Shaping a nanobody against a bacterial DUF4253 protein

A tryptophan set in a loop is the landmark of this site on a bacterial DUF4253 domain-containing protein. Every structure and outcome here is computed, not measured, with each effect inferred by comparing modelled complexes.

Target sequence: MTEECKFIADFLGCEYEIFENEENDTGIINKFREWSSQGREEGFYPVIIIPSDILAEALELALEDREMENSREEIEKYREEIIKEAESIDVKKFLDERFSEYSEMHEDMDIMGEFLETEPCHGFYSHIDKAAPYNEILLVKIPVKNPWEIAAWIPMGGFNDCPEPAAQAAVFRYWYEKYKAVPAVVTYDVWELKAENPPKTEEEAESLAKEQFSFCYDIVMQAARGWDRIRALASTLKNSSAWYFWWD

Starting nanobody: QVQLVESGGGSVQAGGSLRLSCVASGDVDSIKVMGWFRQAPGKEREGVAALSRSDGSTYYADSVKGRFTVSLDNAKNTVYLQMNSLKPEDTALYYCAANTSDYLFLFSPNGYDYWGQGTQVTVSA

Predicted structure:
């Protein structure tokens, strides 16, 4: 087990399984499904984690930013503080202000664009490296009743436009209440969510796409030409049970 | 299926130049974007440059803008990466990648369906 993987597992303090040098996703996805069913009975959510030095550093910096030690007691205090802060965040205001800022950056173009033909997305991407197997992948049981609290347990990001962990938790709560969206996969720069009740109409998908753009600018503006518009993102969200966020 | 083969890597002094090539074969008409990525020892794979086949648009990571140029020879199904003013921090294994899907984040590896084996670039101080 690498030092970064050990740090992340110890930071979480949860039951976990490691998948090493996996050439395909059969074992990981089968176990994820098994634990998803088990967690409904036992009160946990499975999360797939791609370990990295950068993710381990983000976890360490999250504690340091609050002048907390890397101890079980202080990590638990950190989680409670983030969850409580998330409760006071006005999600609509947070998203609307970010939408306005990003829209102003692109006043000279039609950021909305047009709906495009594409198929719904139902699978995760980050757990398989198509160029080479990852050395290690963690699957962890996060013991929470409220799945948006996973953002407080895994405070990824800390760079560029990636929201602070309390804002992530607040937005994930909002999407859970609306779409039954649950965090499922995390890397130092990616979240993937599984949505049980995805948007079913173009209008619903466009509304979600605006929110997702506000949460994660790069999933629109870093998309390839022809897909770098909000309605193109919306087309990928209609009936899609898997959502993907990546920050540059 | 698509096959990608890189070549042109090697060792060079700082300030030097190299030209990488990536030859695509198989179902090359399905390719929508060609990308160059690199991975230094102990670091995450990062996007370097990309070229859209639909309109010839080119894209560059901030760290290489003005120094690197990506181009395409459609007749040979070959994408090139001209690397000028090389720095020691450009030392990495360079990968060619191809996207055949409609939706892609240009510098996220997750959006690329096919990958080459990589070619080593080493830049001496």
């Amino acid at each position: 087990m690498t030092e970064e993987c050990k740090f992340i597992a110890d930071f979480l303090g949860c039951e976990y399984e490691i998948f090493e040098n996996e050439e395909n996703d059969t074992g990981i996805i089968n176990k994820f499904r098994e634990w998803s069913s088990q967690g409904r009975e036992e009160g946990f959510y499975p999360v797939i984690i791609i370990p990295s030095d950068i993710l381990a550093e983000a976890l360490e910096l999250a504690l340091e930013d609050r002048e907390m030690e890397n101890s079980r007691e202080e990590i638990e205090k950190y989680r409670e503080e983030i969850i409580k802060e998330a409760e006071s965040i006005d999600v609509k205001k947070f998203l609307d202000e970010r939408f306005s800022e990003y829209s102003e950056m692109h006043e000279d173009m039609d950021i909305m664009g047009e709906f495009l033909e594409t198929e719904p997305c139902h699978g995760f991407y980050s757990h398989i490296d198509k160029a080479a197997p990852y050395n290690e992948i963690l699957l962890v049981k996060i013991p929470v009743k409220n799945p948006w609290e996973i953002a407080a347990w895994i405070p990824m990001g800390g760079f560029n436009d990636c929201p602070e962990p309390a804002a992530q938790a607040a937005v994930f709560r909002y999407w859970y209440e609306k779409y039954k969206a649950v965090p499922a996969v995390v890397t130092y720069d990616v979240w993937e969510l599984k949505a049980e009740n995805p948007p079913k109409t173009e209008e619903e998908a466009e509304s979600l796409a605006k929110e997702q753009f506000s949460f994660c600018y790069d999933i629109v503006m870093q998309a390839a030409r022809g897909w770098d518009r909000i309605r193109a993102l919306a087309s990928t969200l209609k009936n899609s049970s898997a959502w993907y966020f990546w920050w540059d | 299926q698509v096959q990608l083969v890189e070549s042109g890597g090697g060792s060079v002094q700082a300030g030097g130049s190299l030209r990488l090539s990536c030859v695509a074969s198989g179902d090359v008409d399905s390719i929508k974007v060609m990308g160059w990525f690199r991975q230094a020892p102990g670091k995450e794979r990062e996007g370097v440059a990309a070229l859209s086949r639909s309109d010839g648009s080119t894209y560059y990571a901030d760290s290489v803008k003005g120094r690197f140029t990506v181009s395409l020879d459609n007749a040979k199904n070959t994408v090139y990466l001209q690397m000028n003013s090389l720095k020691p921090e450009d030392t990495a294994l360079y990968y060619c990648a191809a996207n055949t899907s409609d939706y892609l984040f240009l510098f996220s590896p997750n959006g690329y369906d096919y990958w080459g084996q990589g070619t080593q670039v080493t830049v001496s101080a």

Numbering runs sequentially along each chain. Initially, the nanobody's CDR3 spans the target's Trp227, the stretch from Ile219 to Ala224, and the strand residues Tyr244 and Trp246, while CDR2 meets the target's Arg225. Substitutions are always in the nanobody. Each design is built from and compared with the working design, the best so far, which stays unless a replacement is named.

What should changing serine 108 to isoleucine and asparagine 110 to threonine do to binding? It is predicted to weaken it greatly. Both original CDR3 residues hydrogen bond to the target's Tyr244, and Asn110 also bonds to its Ser126. The variant cannot be placed reliably. Branched side chains may disrupt these bonds, though neither substitution is tested alone.

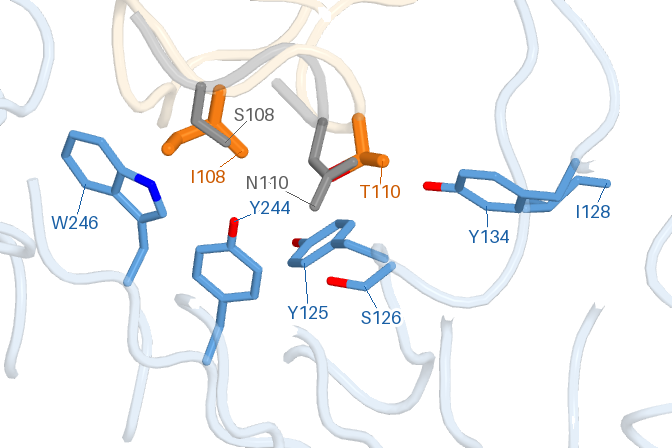
Serine 108 to isoleucine and asparagine 110 to threonine near the target's Tyr125, Ser126, Tyr244 and Trp246, with old side chains gray, new ones orange and target residues blue. In every panel, a dashed line is a polar contact in that particular model; the text follows the consensus of the predictions, so the two can differ.

Does changing tyrosine 59 to tryptophan and tyrosine 103 to lysine make a better binder? No, the prediction is worse. Tyr59 in CDR2 only grazes the target's Arg225, while Tyr103 in CDR3 rests against its Trp227 and Thr236 and bonds to its Ile219 backbone. The variant's position is uncertain, so either the bulkier ring or the added charge could be responsible.

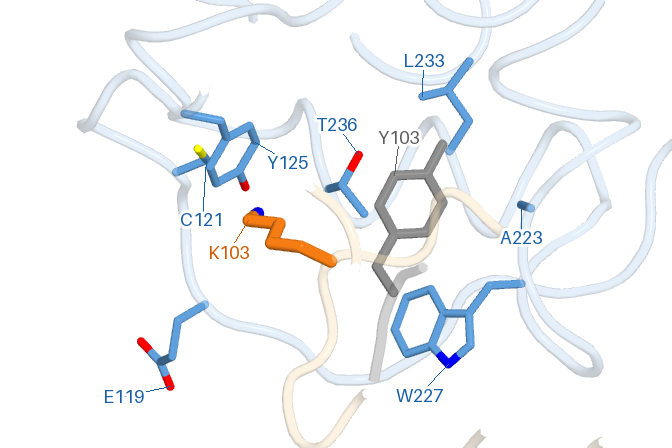
Tyrosine 103 to lysine near the target's Trp227, Leu233 and Thr236.

What affinity change is expected from leucine 104 to aspartate with tyrosine 112 to glutamate, both in CDR3? A large decrease. Leu104 makes a backbone hydrogen bond with the target's Ala224, and Tyr112 brushes its Lys130. No dependable arrangement emerges for the variant. Shielding either new carboxylate from water could be costly.

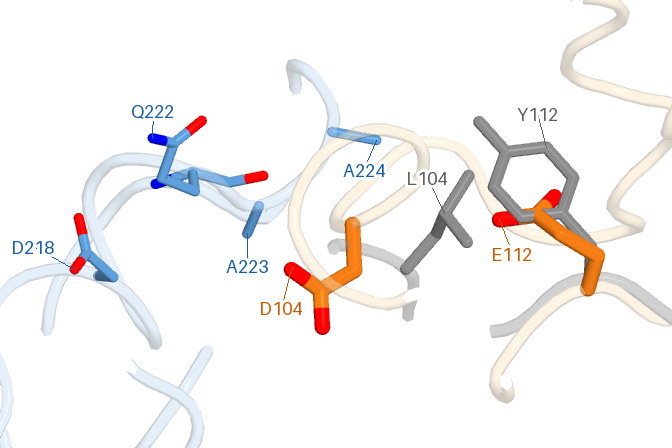
Leucine 104 to aspartate and tyrosine 112 to glutamate, overlaid on the earlier pose, with the target's Gln222, Ala223 and Ala224.

Where does tyrosine 103 to phenylalanine with leucine 106 to proline stand? Ahead in predicted binding, and it becomes the working design. Phe103 holds no consistent contact. Pro106 stays against the target's Ala224 but gives up leucine's contact with Ala223 and backbone bond to Gln222. The nanobody's Tyr59 settles against the target's Ala224 and Arg225, while two salt bridges disappear. Proline may stiffen CDR3 helpfully, but the contacts do not clearly explain the gain.

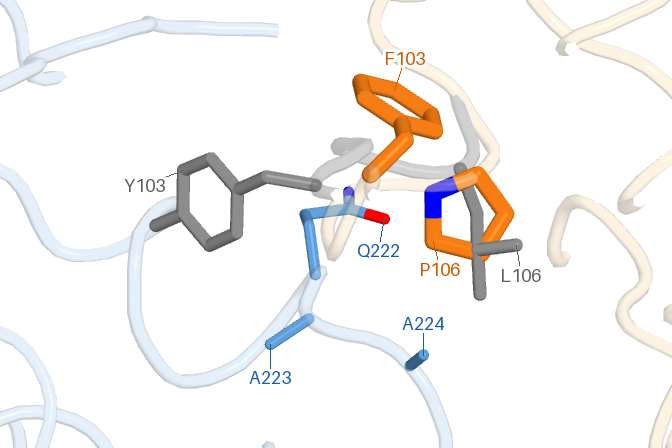
Tyrosine 103 to phenylalanine and leucine 106 to proline, with the old binder overlaid on the new pose, near the target's Gln222, Ala223 and Ala224.

How might phenylalanine 105 to tyrosine affect binding? It is predicted to strengthen it greatly, giving a new working design. This CDR3 ring already lies against the target's Ile219, Ala223 and Tyr244. Tyrosine keeps those contacts, reaches Gln222 and Trp246, and hydrogen bonds to the Ile219 backbone. The hydroxyl probably anchors the ring by finding a polar partner in a largely hydrophobic recess. A salt bridge from the nanobody's Arg45 to the target's Asp129 also returns.

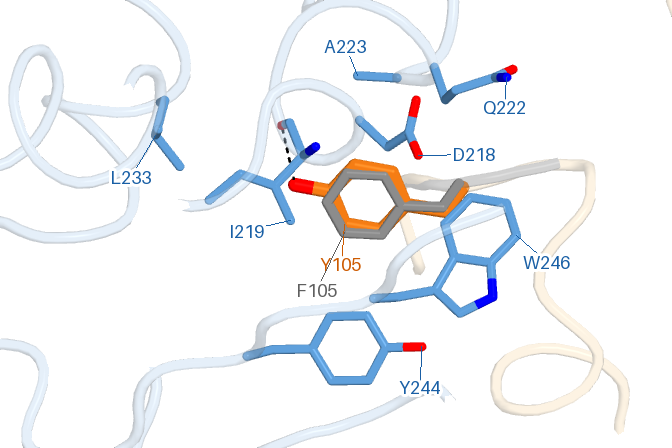
Phenylalanine 105 to tyrosine among the target's Ile219, Gln222, Ala223, Tyr244 and Trp246.

Is leucine 104 to proline with asparagine 110 to histidine an improvement? No, modelled binding is worse. Proline preserves leucine's backbone bond to the target's Ala224 and its contact with Trp227. Histidine still bonds to the target's Tyr244, but trades close contact with that residue for Val190. The nanobody's Tyr105 also loses the target's Gln222. This pair alone cannot show which substitution is responsible.

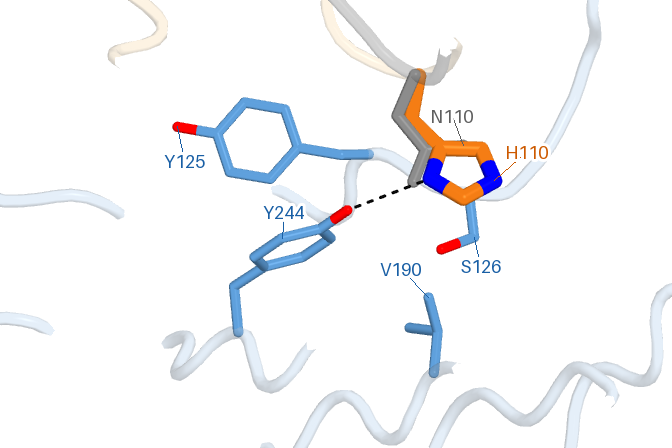
Asparagine 110 to histidine near the target's Tyr125, Ser126, Val190 and Tyr244.

What is expected of asparagine 110 to histidine alone? A decrease in predicted affinity. Asparagine fits against the target's Tyr125, Ser126 and Tyr244, bonding to the last, whereas histidine here retains only Ser126. The nanobody's Asp113 and Trp115 both lose the target's Lys130. The ring seems to fit less well than the compact amide, and could account for the previous loss.

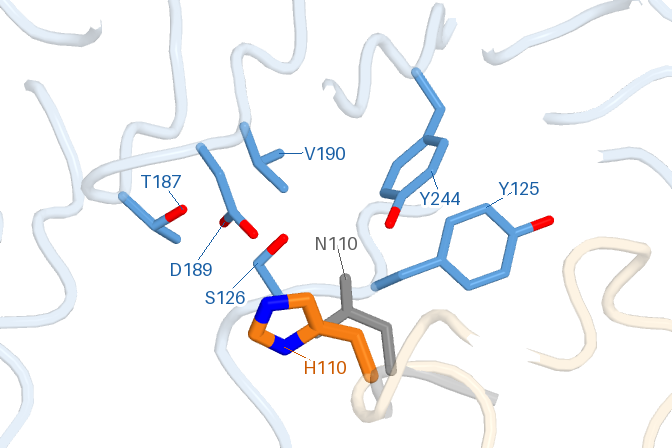
Asparagine 110 to histidine alone, near the target's Tyr125, Ser126 and Tyr244.

How does serine 57 to aspartate with threonine 100 to valine compare? It falls behind in predicted binding. In CDR2, Asp57 turns a glancing contact with the target's Arg225 into a salt bridge, while CDR3 position 100 has no lasting contact either way. Elsewhere, contacts with the target's Tyr125, Asp129 and Lys130 are lost, which may outweigh the new charge pair.

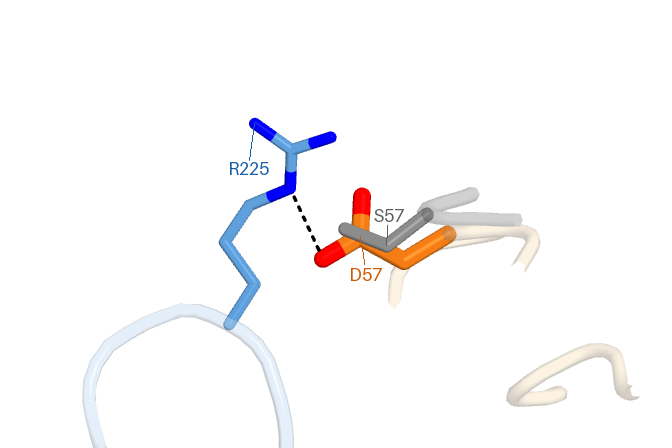
Serine 57 to aspartate beside the target's Arg225.

What would leucine 104 to phenylalanine with tyrosine 105 to asparagine do? The prediction is much weaker binding, with no reliable placement. Asparagine can hydrogen bond but is probably too short to replace tyrosine between the target's Ile219 and Trp246. Phenylalanine adds bulk where leucine meets the target's Trp227, so both may contribute.

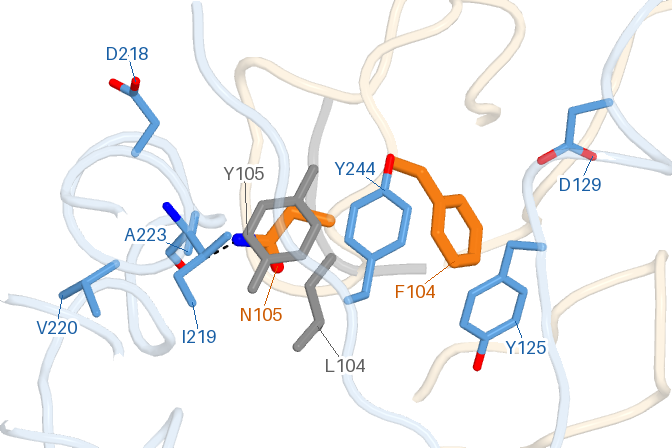
Leucine 104 to phenylalanine and tyrosine 105 to asparagine near the target's Ile219, Ala223 and Tyr244.

Would you agree that tyrosine 59 to phenylalanine binds better? The prediction says far worse. By now Tyr59 lies against the target's Ala224 and Arg225 and hydrogen bonds to the Arg225 backbone. Phenylalanine keeps only Ala224, and the nanobody's Asp113 loses its salt bridge to the target's Lys130. Since only a hydroxyl is removed, its bond probably secures this edge of the interface.

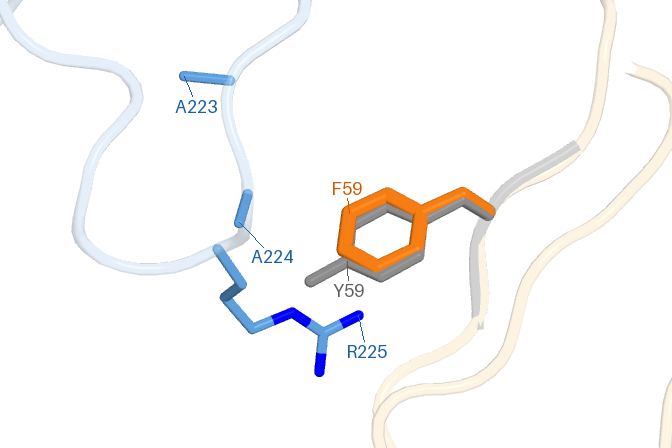
Tyrosine 59 to phenylalanine beside the target's Ala224 and Arg225.

Which way should affinity move with serine 57 to aspartate and asparagine 110 to histidine? Down, by the prediction. Asp57 again pairs with the target's Arg225. His110 keeps the bond to the target's Tyr244 and reaches Val190 but loses Tyr125, and contacts with the target's Lys130 and Trp246 fall away elsewhere. The salt bridge apparently cannot compensate for histidine.

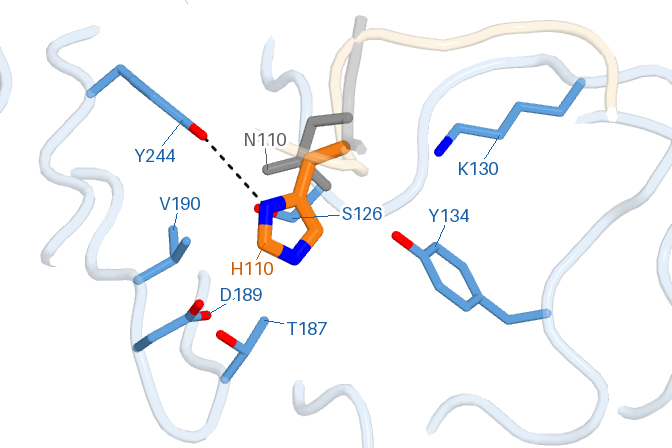
Asparagine 110 to histidine near the target's Ser126, Lys130, Val190 and Tyr244.

Where do serine 52 to threonine, serine 57 to aspartate and leucine 104 to proline together place the nanobody? Ahead in predicted binding, so all three enter the working design. Thr52 in CDR2, like serine, has no stable contact, and Asp57 merely skims the target's Arg225. Pro104 maintains leucine's contacts with the target's Ala224 and Trp227. These contacts leave the gain unexplained. Proline might help hold the loop's shape, but no single substitution can take the credit.

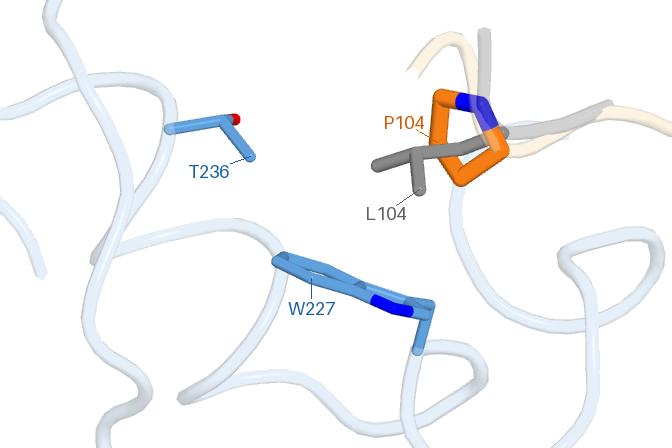
Leucine 104 to proline beside the target's Trp227 and Thr236.

What follows from valine 33 to isoleucine, phenylalanine 107 to leucine and asparagine 110 to histidine? Predicted binding weakens greatly. Position 33 in CDR1 stays out of regular contact, and CDR3 position 107 only brushes the target's Trp246 either way. His110 again loses the target's Tyr125 and gains Val190. Histidine probably contributes, while the other two might disturb the loops internally.

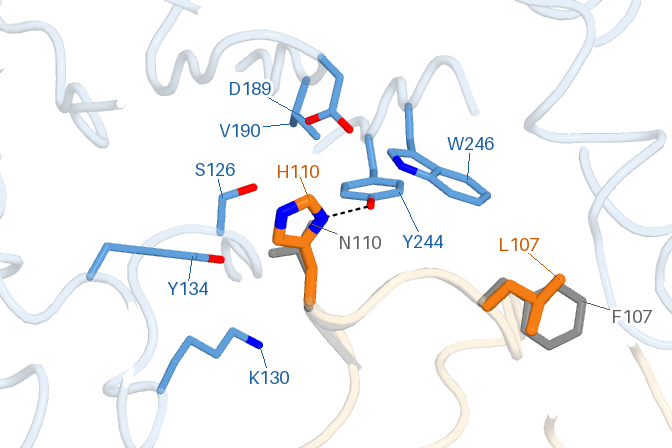
Phenylalanine 107 to leucine and asparagine 110 to histidine near the target's Ser126, Val190, Tyr244 and Trp246.

Does proline 104 to phenylalanine give a better binder? No, it is predicted to be far worse. Phenylalanine keeps the backbone bond to the target's Ala224 and the contact with Trp227, and even adds Thr236, so lost contacts are not the explanation. The ring may be too bulky, or the loop may miss proline's restraint.

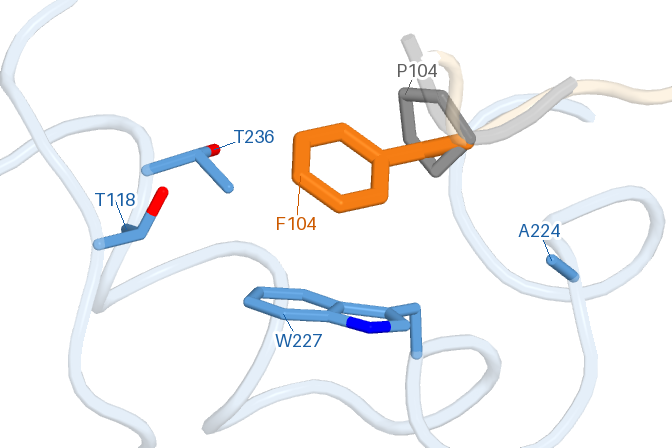
Proline 104 to phenylalanine near the target's Ala224, Trp227 and Thr236.

The best design overall carries Thr52, Asp57, Phe103, Pro104, Tyr105 and Pro106. It is predicted to bind far better than the start, with a confidently modelled interface in which Phe103 now meets the target's Tyr125 and Tyr244.

Final nanobody: QVQLVESGGGSVQAGGSLRLSCVASGDVDSIKVMGWFRQAPGKEREGVAALTRSDGDTYYADSVKGRFTVSLDNAKNTVYLQMNSLKPEDTALYYCAANTSDFPYPFSPNGYDYWGQGTQVTVSA

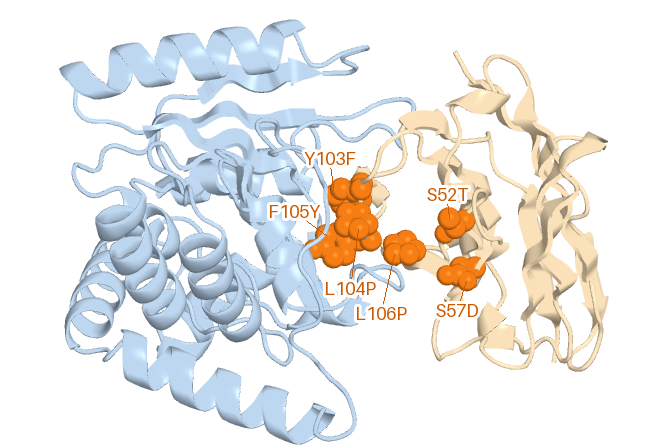
The final complex, with the target pale blue, the binder pale orange and side chains that differ from the start as orange spheres.

The predictions favor two tyrosines that combine ring contact with a hydrogen bond to the target's backbone: nanobody Tyr105 at Ile219, and nanobody Tyr59 at Arg225. Phenylalanine does much worse at both. Asparagine suits nanobody position 110, against the target's Tyr125, Ser126 and Tyr244. The best design also keeps Ser108 bonded to the target's Tyr244, and Asp113 and Trp115 against its Lys130. Prolines at 104 and 106 fit beside the target's Ala224, though both arrive with other substitutions. The predictions argue against histidine at 110, phenylalanine at 104, and relying on a salt bridge to the target's Arg225 to offset losses elsewhere.